# A nanobody against a bacterial XRE family regulator

The surface this nanobody covers is formed by two helical stretches of its target and the loops that follow them. One stretch offers a pair of neighboring isoleucines, and the other a leucine and a tyrosine among charged side chains. The target is a bacterial DNA-binding transcriptional regulator of the XRE family, possibly a single domain of the full protein.

Target sequence: MDSLSDRLKKSRISVGLNQTELGKIIGVGKTTISMYETGNSTPSDEIKLKIAEYFNVSVDYLLGKTDIKNH

Starting nanobody: QVQLVESGGGVVQAGGSLRLSCAASGSNFSMVVAAWYRQAPGNVRRLVAAIFIRLDSKNYEDSVRGRFTISRDNAENTVSLQMNSLKPEDTAIYYCNVLTKNPWTGEREWSWGQGTQVTVSS

Structure prediction before any mutation:
């Protein structure tokens, strides 16, 4: 299954956002988004919830525990 | 489809306050994220504040932190921006931007308001 890093990057690109734009929406800097997408940092639980809600996916999907985006 | 109606703009003296309101209407939707953007003449539209509705989590541009408050009010489908300690630099057209979701299909849609002018005189 894809990693959180892979799923975040694909989700961001699929809706046409750059890293700066996504960062402003969820409340982190561009560098922090880059670190999430390269696997150099893991989002906090709060940030995972924002990502999941923004992209309409489950946290389990985001974490790579399922291939089903949401129910 | 979701329609947004902004209100509350106007002219105010520096140091004053205004409350912007954004009312969303339509059928079969829930608000997921709401945001206020602003655009000063000759500049690009920039994020001012955002709220994740279910999480009640709020983010602000640095220049407005401590002065502006984004909230949703009791009407569920209304998001507000309380603007205190206004400065001439806050002069802009303010736009409401809302991500909605159809609770039956899961389909998501971003909608924009037409904008409301805020003018802060010195």
């Amino acid at each position: 299954m894809d990693s959180l890093s892979d799923r975040l990057k694909k989700s961001r690109i699929s809706v046409g956002l750059n890293q700066t734009e996504l960062g402003k929406i969820i409340g982190v800097g561009k560098t922090t988004i880059s670190m999430y997408e390269t696997g150099n940092s893991t989002p906090s639980d709060e940030i995972k919830l924002k990502i999941a809600e923004y992209f309409n996916v489950s946290v389990d999907y985001l974490l790579g525990k399922t291939d089903i985006k949401n129910h | 489809q979701v329609q947004l109606v902004e209100s509350g703009g106007g002219v105010v003296q520096a140091g004053g306050s205004l409350r912007l309101s954004c009312a969303a209407s339509g059928s079969n939707f829930s608000m997921v994220v709401a945001a206020w953007y602003r655009q000063a003449p000759g500049n690009v539209r920039r994020l001012v504040a955002a709220i994740f509705i279910r999480l009640d989590s709020k983010n602000y541009e640095d220049s407005v932190r401590g002065r502006f408050t984004i909230s949703r009010d009791n009407a569920e489908n209304t998001v507000s921006l309380q603007m205190n300690s206004l400065k001439p630099e806050d002069t802009a057209i303010y736009y409401c931007n809302v991500l909605t979701k159809n609770p039956w299909t899961g389909e998501r849609e971003w909608s924009w308001g037409q904008g409301t002018q805020v003018t802060v005189s010195s």

Numbering runs sequentially along each chain and follows no antibody scheme. All structures here are computed, and every verdict on binding comes from a prediction of the interface, not a measurement.

On the target, Lys24, Ile25 and Ile26 lead into a loop at Gly27, while the helix bearing Glu46, Leu49, Lys50, Glu53 and Tyr54 leads into a loop at Asn56. The starting binder spans both stretches with CDR2, reaches Glu53 with CDR1 and lays CDR3 against Tyr54 and Asn56. All mutations are in the binder. Each variant is built on and compared with the baseline, the best design up to that point.

## CDR1 beside target Glu53

Val32Phe, in CDR1, gives a better predicted binder. The valine packs against target Glu53, whereas the larger phenylalanine only grazes it, so the contacts do not explain the gain. Phe32 joins the baseline.

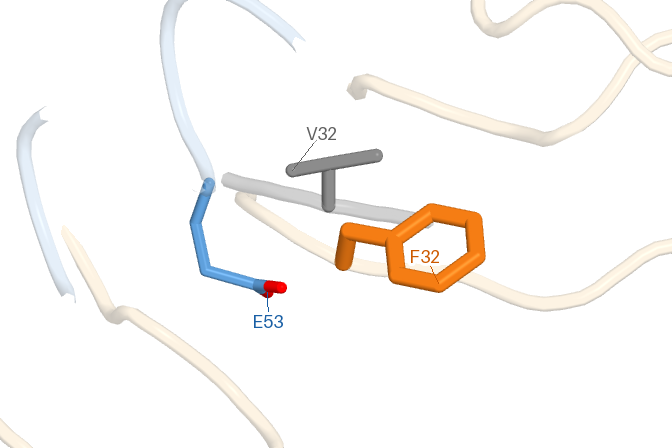
Val32Phe beside target Glu53, with the old side chain in gray, the new one in orange and the target in blue. Each close-up shows one of several predicted models, with close polar atoms joined by dashes; a bond that most other predictions lack is treated as absent in the text.

## CDR2 over the isoleucine pair

Asn59Tyr, in CDR2, ranks far lower. The asparagine's small amide hydrogen-bonds to the backbone of target Ile25, while the tyrosine variant has no reliable pose. A bulky ring probably cannot reproduce that close approach to the main chain. Asn59 stays.

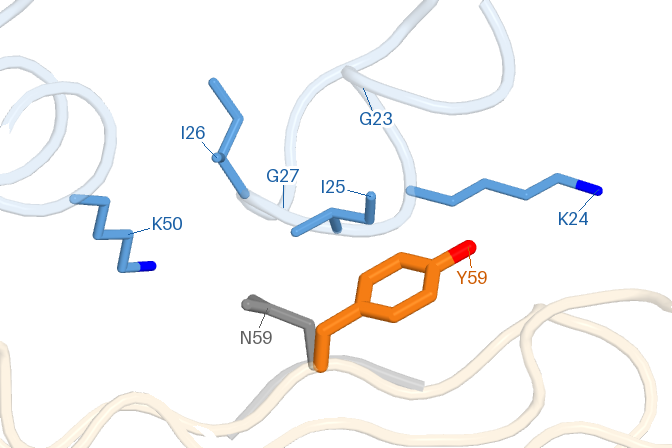
Asn59Tyr overlaid on the baseline pose, near target Ile25, Ile26 and Gly27.

Phe52Asn/Asn59Tyr is strongly disfavored by the calculation. In the baseline, Phe52 of CDR2 rests on target Ile25, Ile26, Lys50 and Glu53, bridging the two helices. The variant gives up both this ring and the amide that reaches the Ile25 backbone, and cannot be placed with confidence. Since Asn59Tyr is already damaging alone, the result says little about Asn52. Neither mutation is kept.

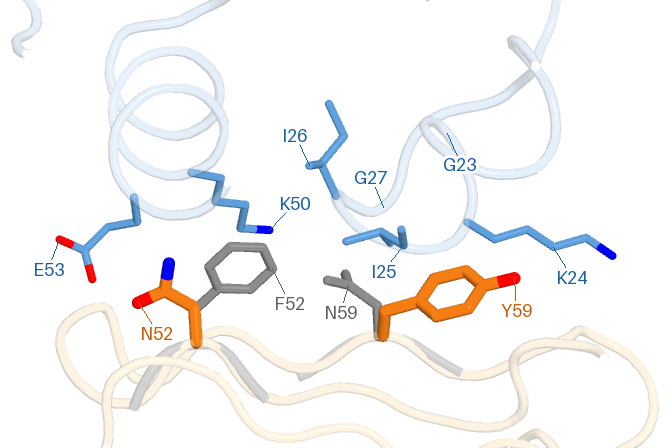
Phe52Asn/Asn59Tyr overlaid on the baseline pose, with target Ile25, Ile26, Gly27, Lys50 and Glu53.

Phe52Leu on its own is much less likely to bind, by the model. Leucine is also hydrophobic, yet the packing across the two helices gives way to an uncertain pose. The inference is that this site needs the reach and flat face of a ring as well as nonpolar character. Phe52 remains.

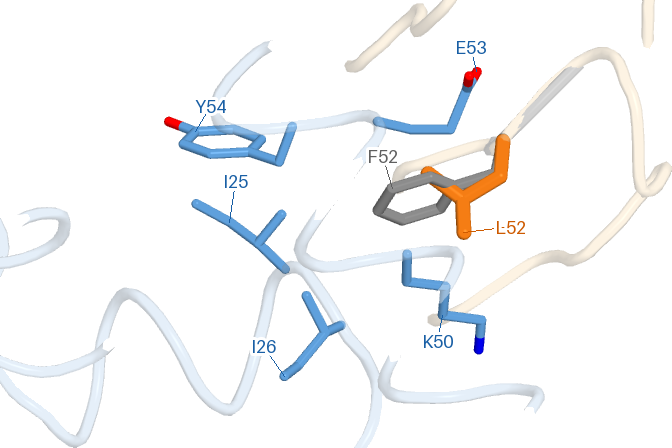
Phe52Leu overlaid on the baseline pose, among target Ile25, Ile26, Lys50, Glu53 and Tyr54.

## CDR3 at the end of the helix

Leu99Phe, in CDR3, underperforms badly in silico. The leucine makes only glancing contact with target Glu53 and Tyr54, and with phenylalanine the model finds no convincing arrangement. A light contact need not mean spare room, and a rigid ring may fit poorly against the helix end. The mutation is dropped.

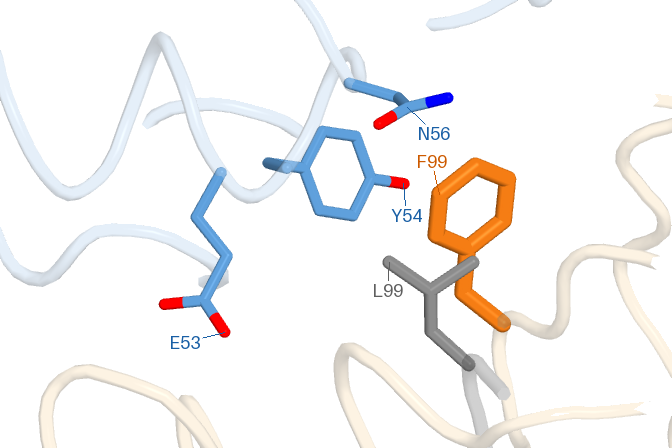
Leu99Phe near target Glu53, Tyr54 and Asn56.

Phe29Leu/Arg108Lys ranks higher. Position 29, in CDR1, has no stable contact with the target before or after. In CDR3, the baseline's Arg108 forms a salt bridge with target Glu53 and hydrogen-bonds to its backbone and to target Asn56, whereas Lys108 retains only the packing on Asn56. Meanwhile, binder Phe32 settles against Glu53, Phe52 leaves it, and Trp110 gains a hydrogen bond to the backbone of target Tyr54.

This rearrangement may outweigh the lost polar contacts, though neither mutation can be credited separately. Both enter the baseline.

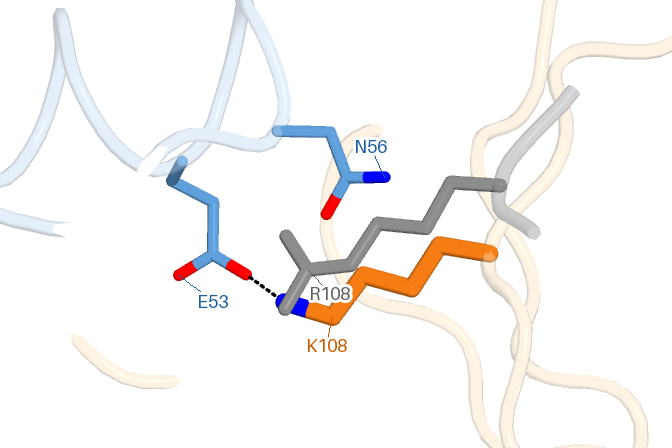
The Arg108Lys mutation beside target Glu53 and Asn56.

## The polar residues of CDR2

Ser57Arg makes a far poorer predicted binder. Serine hydrogen-bonds to target Lys50. Arginine replaces that bond with packing on Lys50 and target Glu46, plus a salt bridge to Glu46. The new contacts look attractive, but an exposed salt bridge often earns little, and this one may come at the price of extra bulk and positive charge beside Lys50. Ser57 is retained.

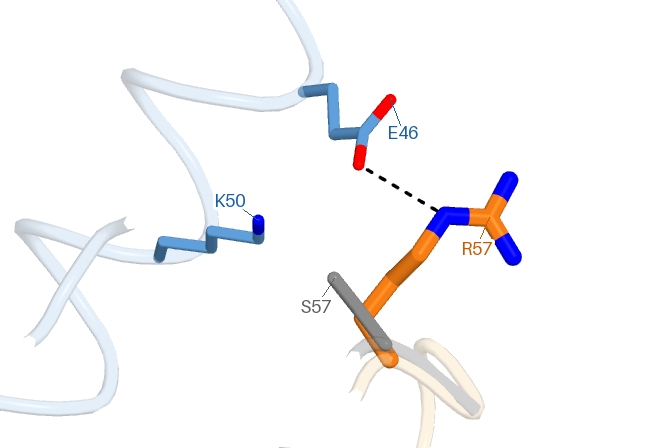
Ser57Arg with target Glu46 and Lys50.

With Asn59Val, the design ranks much lower. Valine packs on target Ile25 but cannot hydrogen-bond through its side chain, and the contact with Gly27 disappears. Binder Phe52 also loses target Ile26. Elsewhere, binder Tyr37 gains a hydrogen bond to target Tyr54 and Leu99 meets target Asn56, evidently without making up the loss.

Taken with the tyrosine result, this suggests that position 59 needs a compact side chain that can also bond to the backbone. The baseline keeps its asparagine.

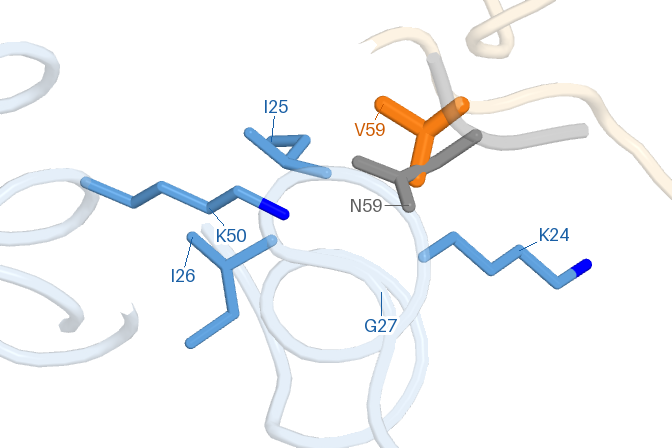
Asn59Val beside target Ile25, Ile26 and Gly27.

## CDR1 and CDR3 around target Glu53 and Tyr54

Val33Ile, in CDR1, outperforms the baseline in silico. Valine packs on target Glu53, and isoleucine holds that contact while also reaching target Tyr54. Its extra carbon probably adds nonpolar contact with the ring, while the branch next to the backbone preserves the valine-like fit. Ile33 is carried forward.

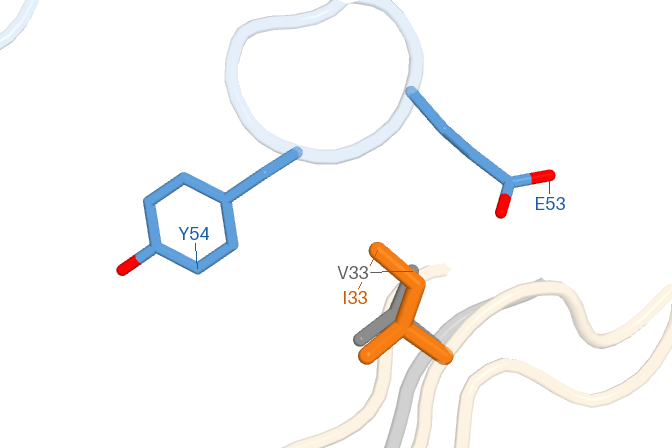
Val33Ile against target Glu53 and Tyr54.

Asn28Val leaves the ranking essentially unchanged. Neither side chain at this CDR1 position makes lasting contact with the target, which fits the indifference to a swap from polar to nonpolar. Asn28 stays.

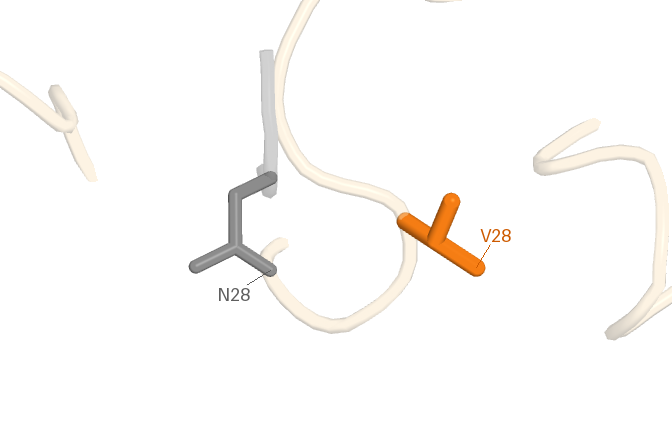
Asn28Val with the baseline binder overlaid on the variant's pose, and no target residue near enough to show.

Lys58Arg/Leu99Gln/Thr100Ile is favored by the calculation. Position 58 in CDR2 and position 100 in CDR3 have no steady target contact in either form. At position 99, a leucine that just brushes target Glu53 becomes a glutamine that hydrogen-bonds to the backbone of Glu53 and Tyr54.

The last turn of a helix typically has unpaired carbonyl oxygens, which suit a flexible amide donor. That makes Gln99 a plausible source of the gain, but no variant isolates it. All three mutations pass into the baseline.

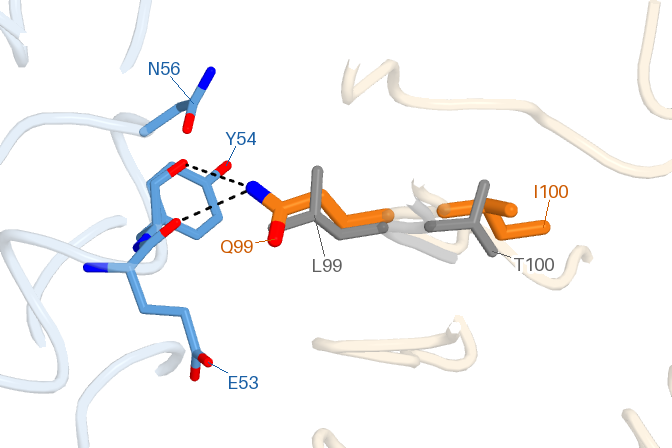
Leu99Gln and Thr100Ile near target Glu53, Tyr54 and Asn56.

## The loops along the Lys50 helix

Phe52Gly/Arg54Ser/Ser57Asp, all in CDR2, is a much poorer predicted binder. The variant removes the ring on target Ile25, Ile26 and Lys50, the arginine that forms a salt bridge with target Glu53, and the serine that bonds to Lys50. Aspartate could in principle pair with that lysine, but no dependable pose emerges. The blame cannot be divided, and the baseline stands.

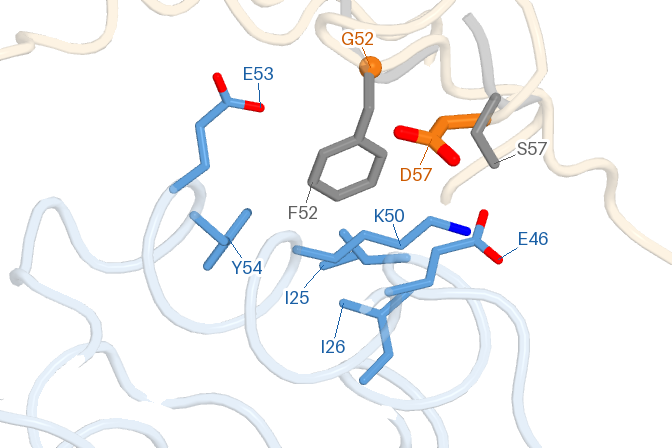
Phe52Gly and Ser57Asp overlaid on the baseline pose, with target Ile25, Ile26, Glu46, Lys50 and Glu53.

Phe32Tyr/Asp56Asn/Ile100Ala ranks about level with the baseline. Tyrosine packs on target Glu53 as phenylalanine does, and binder positions 56 and 100 form no persistent target contacts before or after. Unless opposing effects cancel, the added hydroxyl and the smaller residue at 100 matter little. None of the three is adopted.

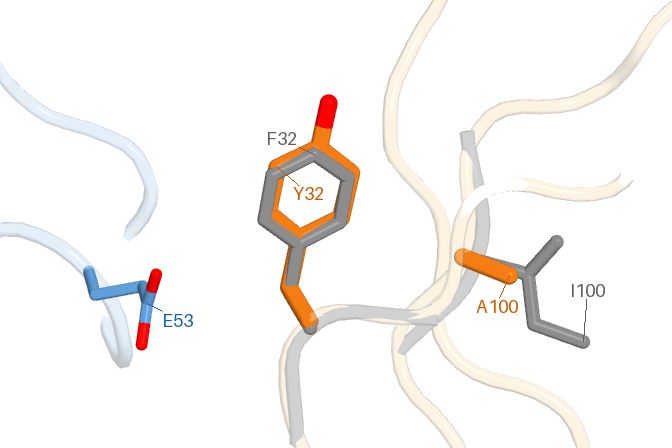
Phe32Tyr and Ile100Ala, shown with target Glu53.

The calculation heavily disfavors Ile33Lys/Arg54Ile/Leu55Phe. In the baseline, Ile33 packs on target Glu53 and Tyr54, binder Arg54 pairs with Glu53, and Leu55 lies on target Leu49 and Lys50. The variant has no trustworthy pose. Charge at a packing position, a lost salt bridge and a bulkier side chain could each contribute. All three are discarded.

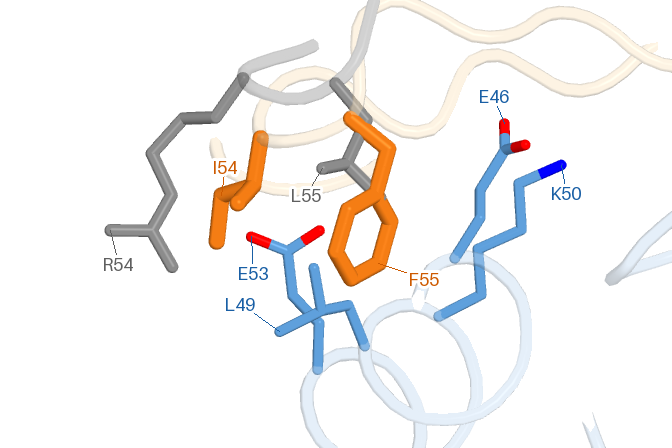
Arg54Ile and Leu55Phe overlaid on the baseline pose, along target Glu46, Leu49, Lys50 and Glu53.

Phe32Lys/Asn59Phe is far less likely to bind, according to the model. It gives up the ring against target Glu53 and the amide at target Ile25 and Gly27, and its placement is unresolved. The other results at position 59 cast suspicion on Phe59, although the effect of Lys32 is not separated. The baseline is unchanged.

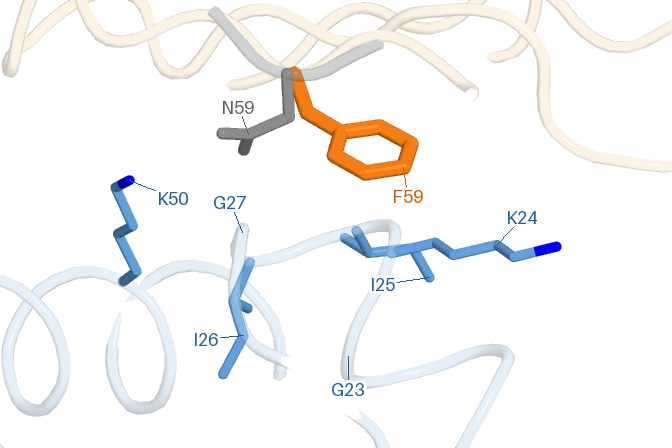
The Asn59Phe mutation overlaid on the baseline pose, near target Ile25, Ile26 and Gly27.

## The packing around target Tyr54

Ile33Leu ranks lower. Leucine still packs on target Tyr54 but loses Glu53, which both valine and isoleucine touch. Because leucine and isoleucine are isomers, the likely cause is shape: branching next to the backbone seems to hold the side chain against Glu53. Ile33 remains.

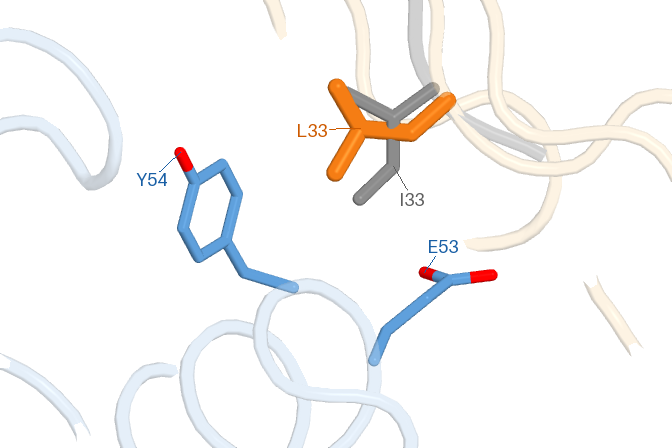
Ile33Leu beside target Glu53 and Tyr54.

Trp110Ile, in CDR3, underperforms by a wide margin in silico. Tryptophan packs against target Tyr54, while isoleucine makes no sustained contact. Binder Gln99 also loses its hydrogen bonds to the Glu53 and Tyr54 backbone and packs on Tyr54 instead, as Lys108 picks up a bond to the Tyr54 backbone. The broad indole therefore appears both to cover the tyrosine and to help position neighboring CDR3 residues. Trp110 is kept.

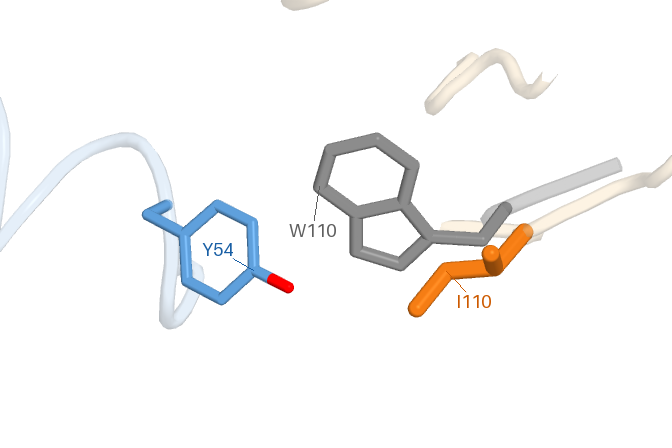
Trp110Ile next to target Tyr54.

Phe52Trp/Gln99Leu is a poorer predicted binder. Tryptophan keeps the packing on target Ile25, Ile26 and Lys50, extends to Glu53 and Tyr54, and hydrogen-bonds to the Lys50 backbone. Binder Trp110 gains a bond to the Tyr54 backbone as well. Leu99, however, packs on Glu53 in place of the glutamine's backbone hydrogen bonds.

The loss of those bonds may outweigh the added contacts, or the larger ring may fit less comfortably, and this pair cannot distinguish the two explanations. Neither mutation is carried forward.

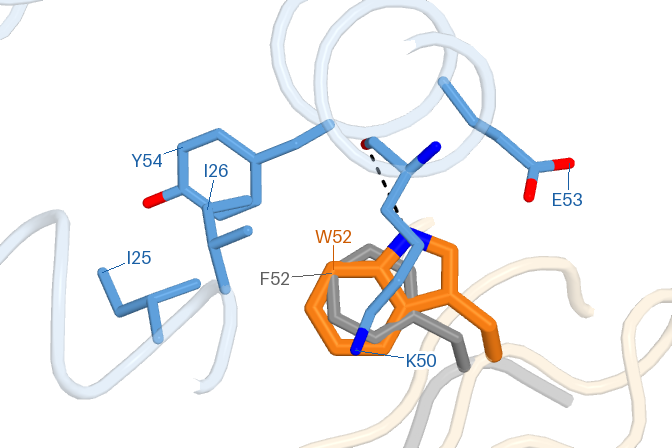
The Phe52Trp mutation among target Ile25, Ile26, Lys50, Glu53 and Tyr54.

Ile33Gly/Phe52Tyr/Ser57Pro ranks far below the baseline, with no settled pose. Glycine removes the side chain that packs on target Glu53 and Tyr54, tyrosine adds a hydroxyl to the ring over Ile25 and Ile26, and proline cannot make the serine's bond to Lys50. Glycine and proline may also distort their loops, so this is no verdict on Tyr52 alone. The baseline holds.

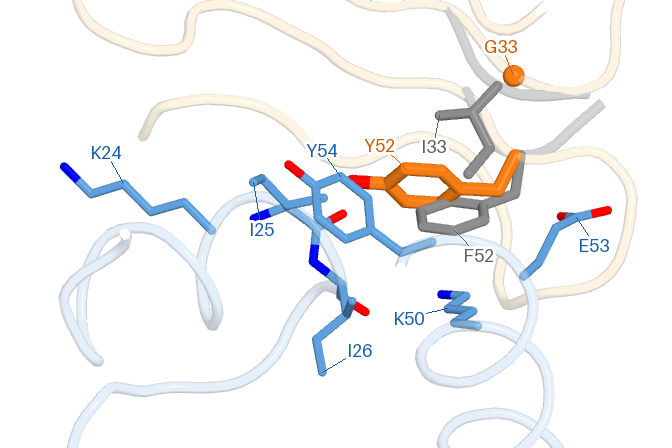
Ile33Gly and Phe52Tyr overlaid on the baseline pose, with target Ile25, Ile26, Lys50, Glu53 and Tyr54.

## The whole interface

The best design overall carries Phe29Leu/Val32Phe/Val33Ile/Lys58Arg/Leu99Gln/Thr100Ile/Arg108Lys. It is a far better predicted binder than the starting nanobody, and its interface is modelled with confidence.

Final nanobody: QVQLVESGGGVVQAGGSLRLSCAASGSNLSMFIAAWYRQAPGNVRRLVAAIFIRLDSRNYEDSVRGRFTISRDNAENTVSLQMNSLKPEDTAIYYCNVQIKNPWTGEKEWSWGQGTQVTVSS

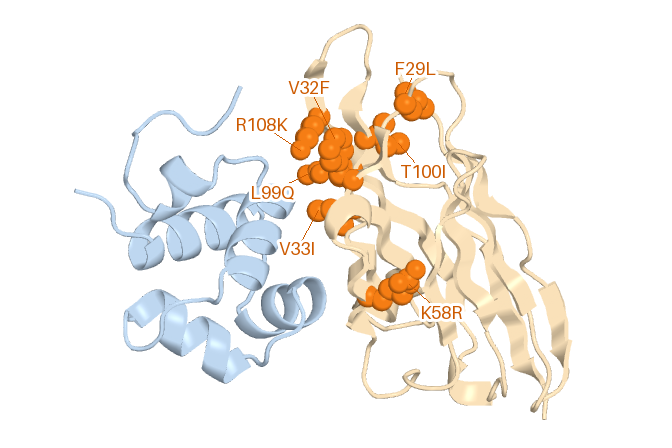
The final complex, with the target in pale blue, the binder in pale orange and the side chains that differ from the start as orange spheres.

## What this surface asks of a binder

Across the two helices, the predictions favor an aromatic ring, binder Phe52, on target Ile25, Ile26 and Lys50. Compact polar residues flank it: Asn59 bonds to the Ile25 backbone and Ser57 to Lys50. Binder Leu55 covers target Leu49 and Lys50, Arg54 pairs with target Glu53, and framework Leu47 rests on target Lys24 and Ile25, although none of these three is tested alone.

Around target Glu53 and Tyr54, the calculation prefers an aromatic residue at binder position 32, a beta-branched isoleucine at 33 and a broad tryptophan at 110. The best design also has Gln99 bonding to the backbone at the helix end and Lys108 against target Asn56, each introduced alongside other mutations. Binder positions 28, 56 and 100 appear more tolerant.

The predictions argue against bulky or nonpolar replacements for Asn59, arginine at 57, phenylalanine at 99, leucine at 33, and the aliphatic substitutes tried for the rings at 52 and 110. They favor close fit and hydrogen bonds to the target's backbone, and they give no reason to trade these for a larger side chain or an extra salt bridge.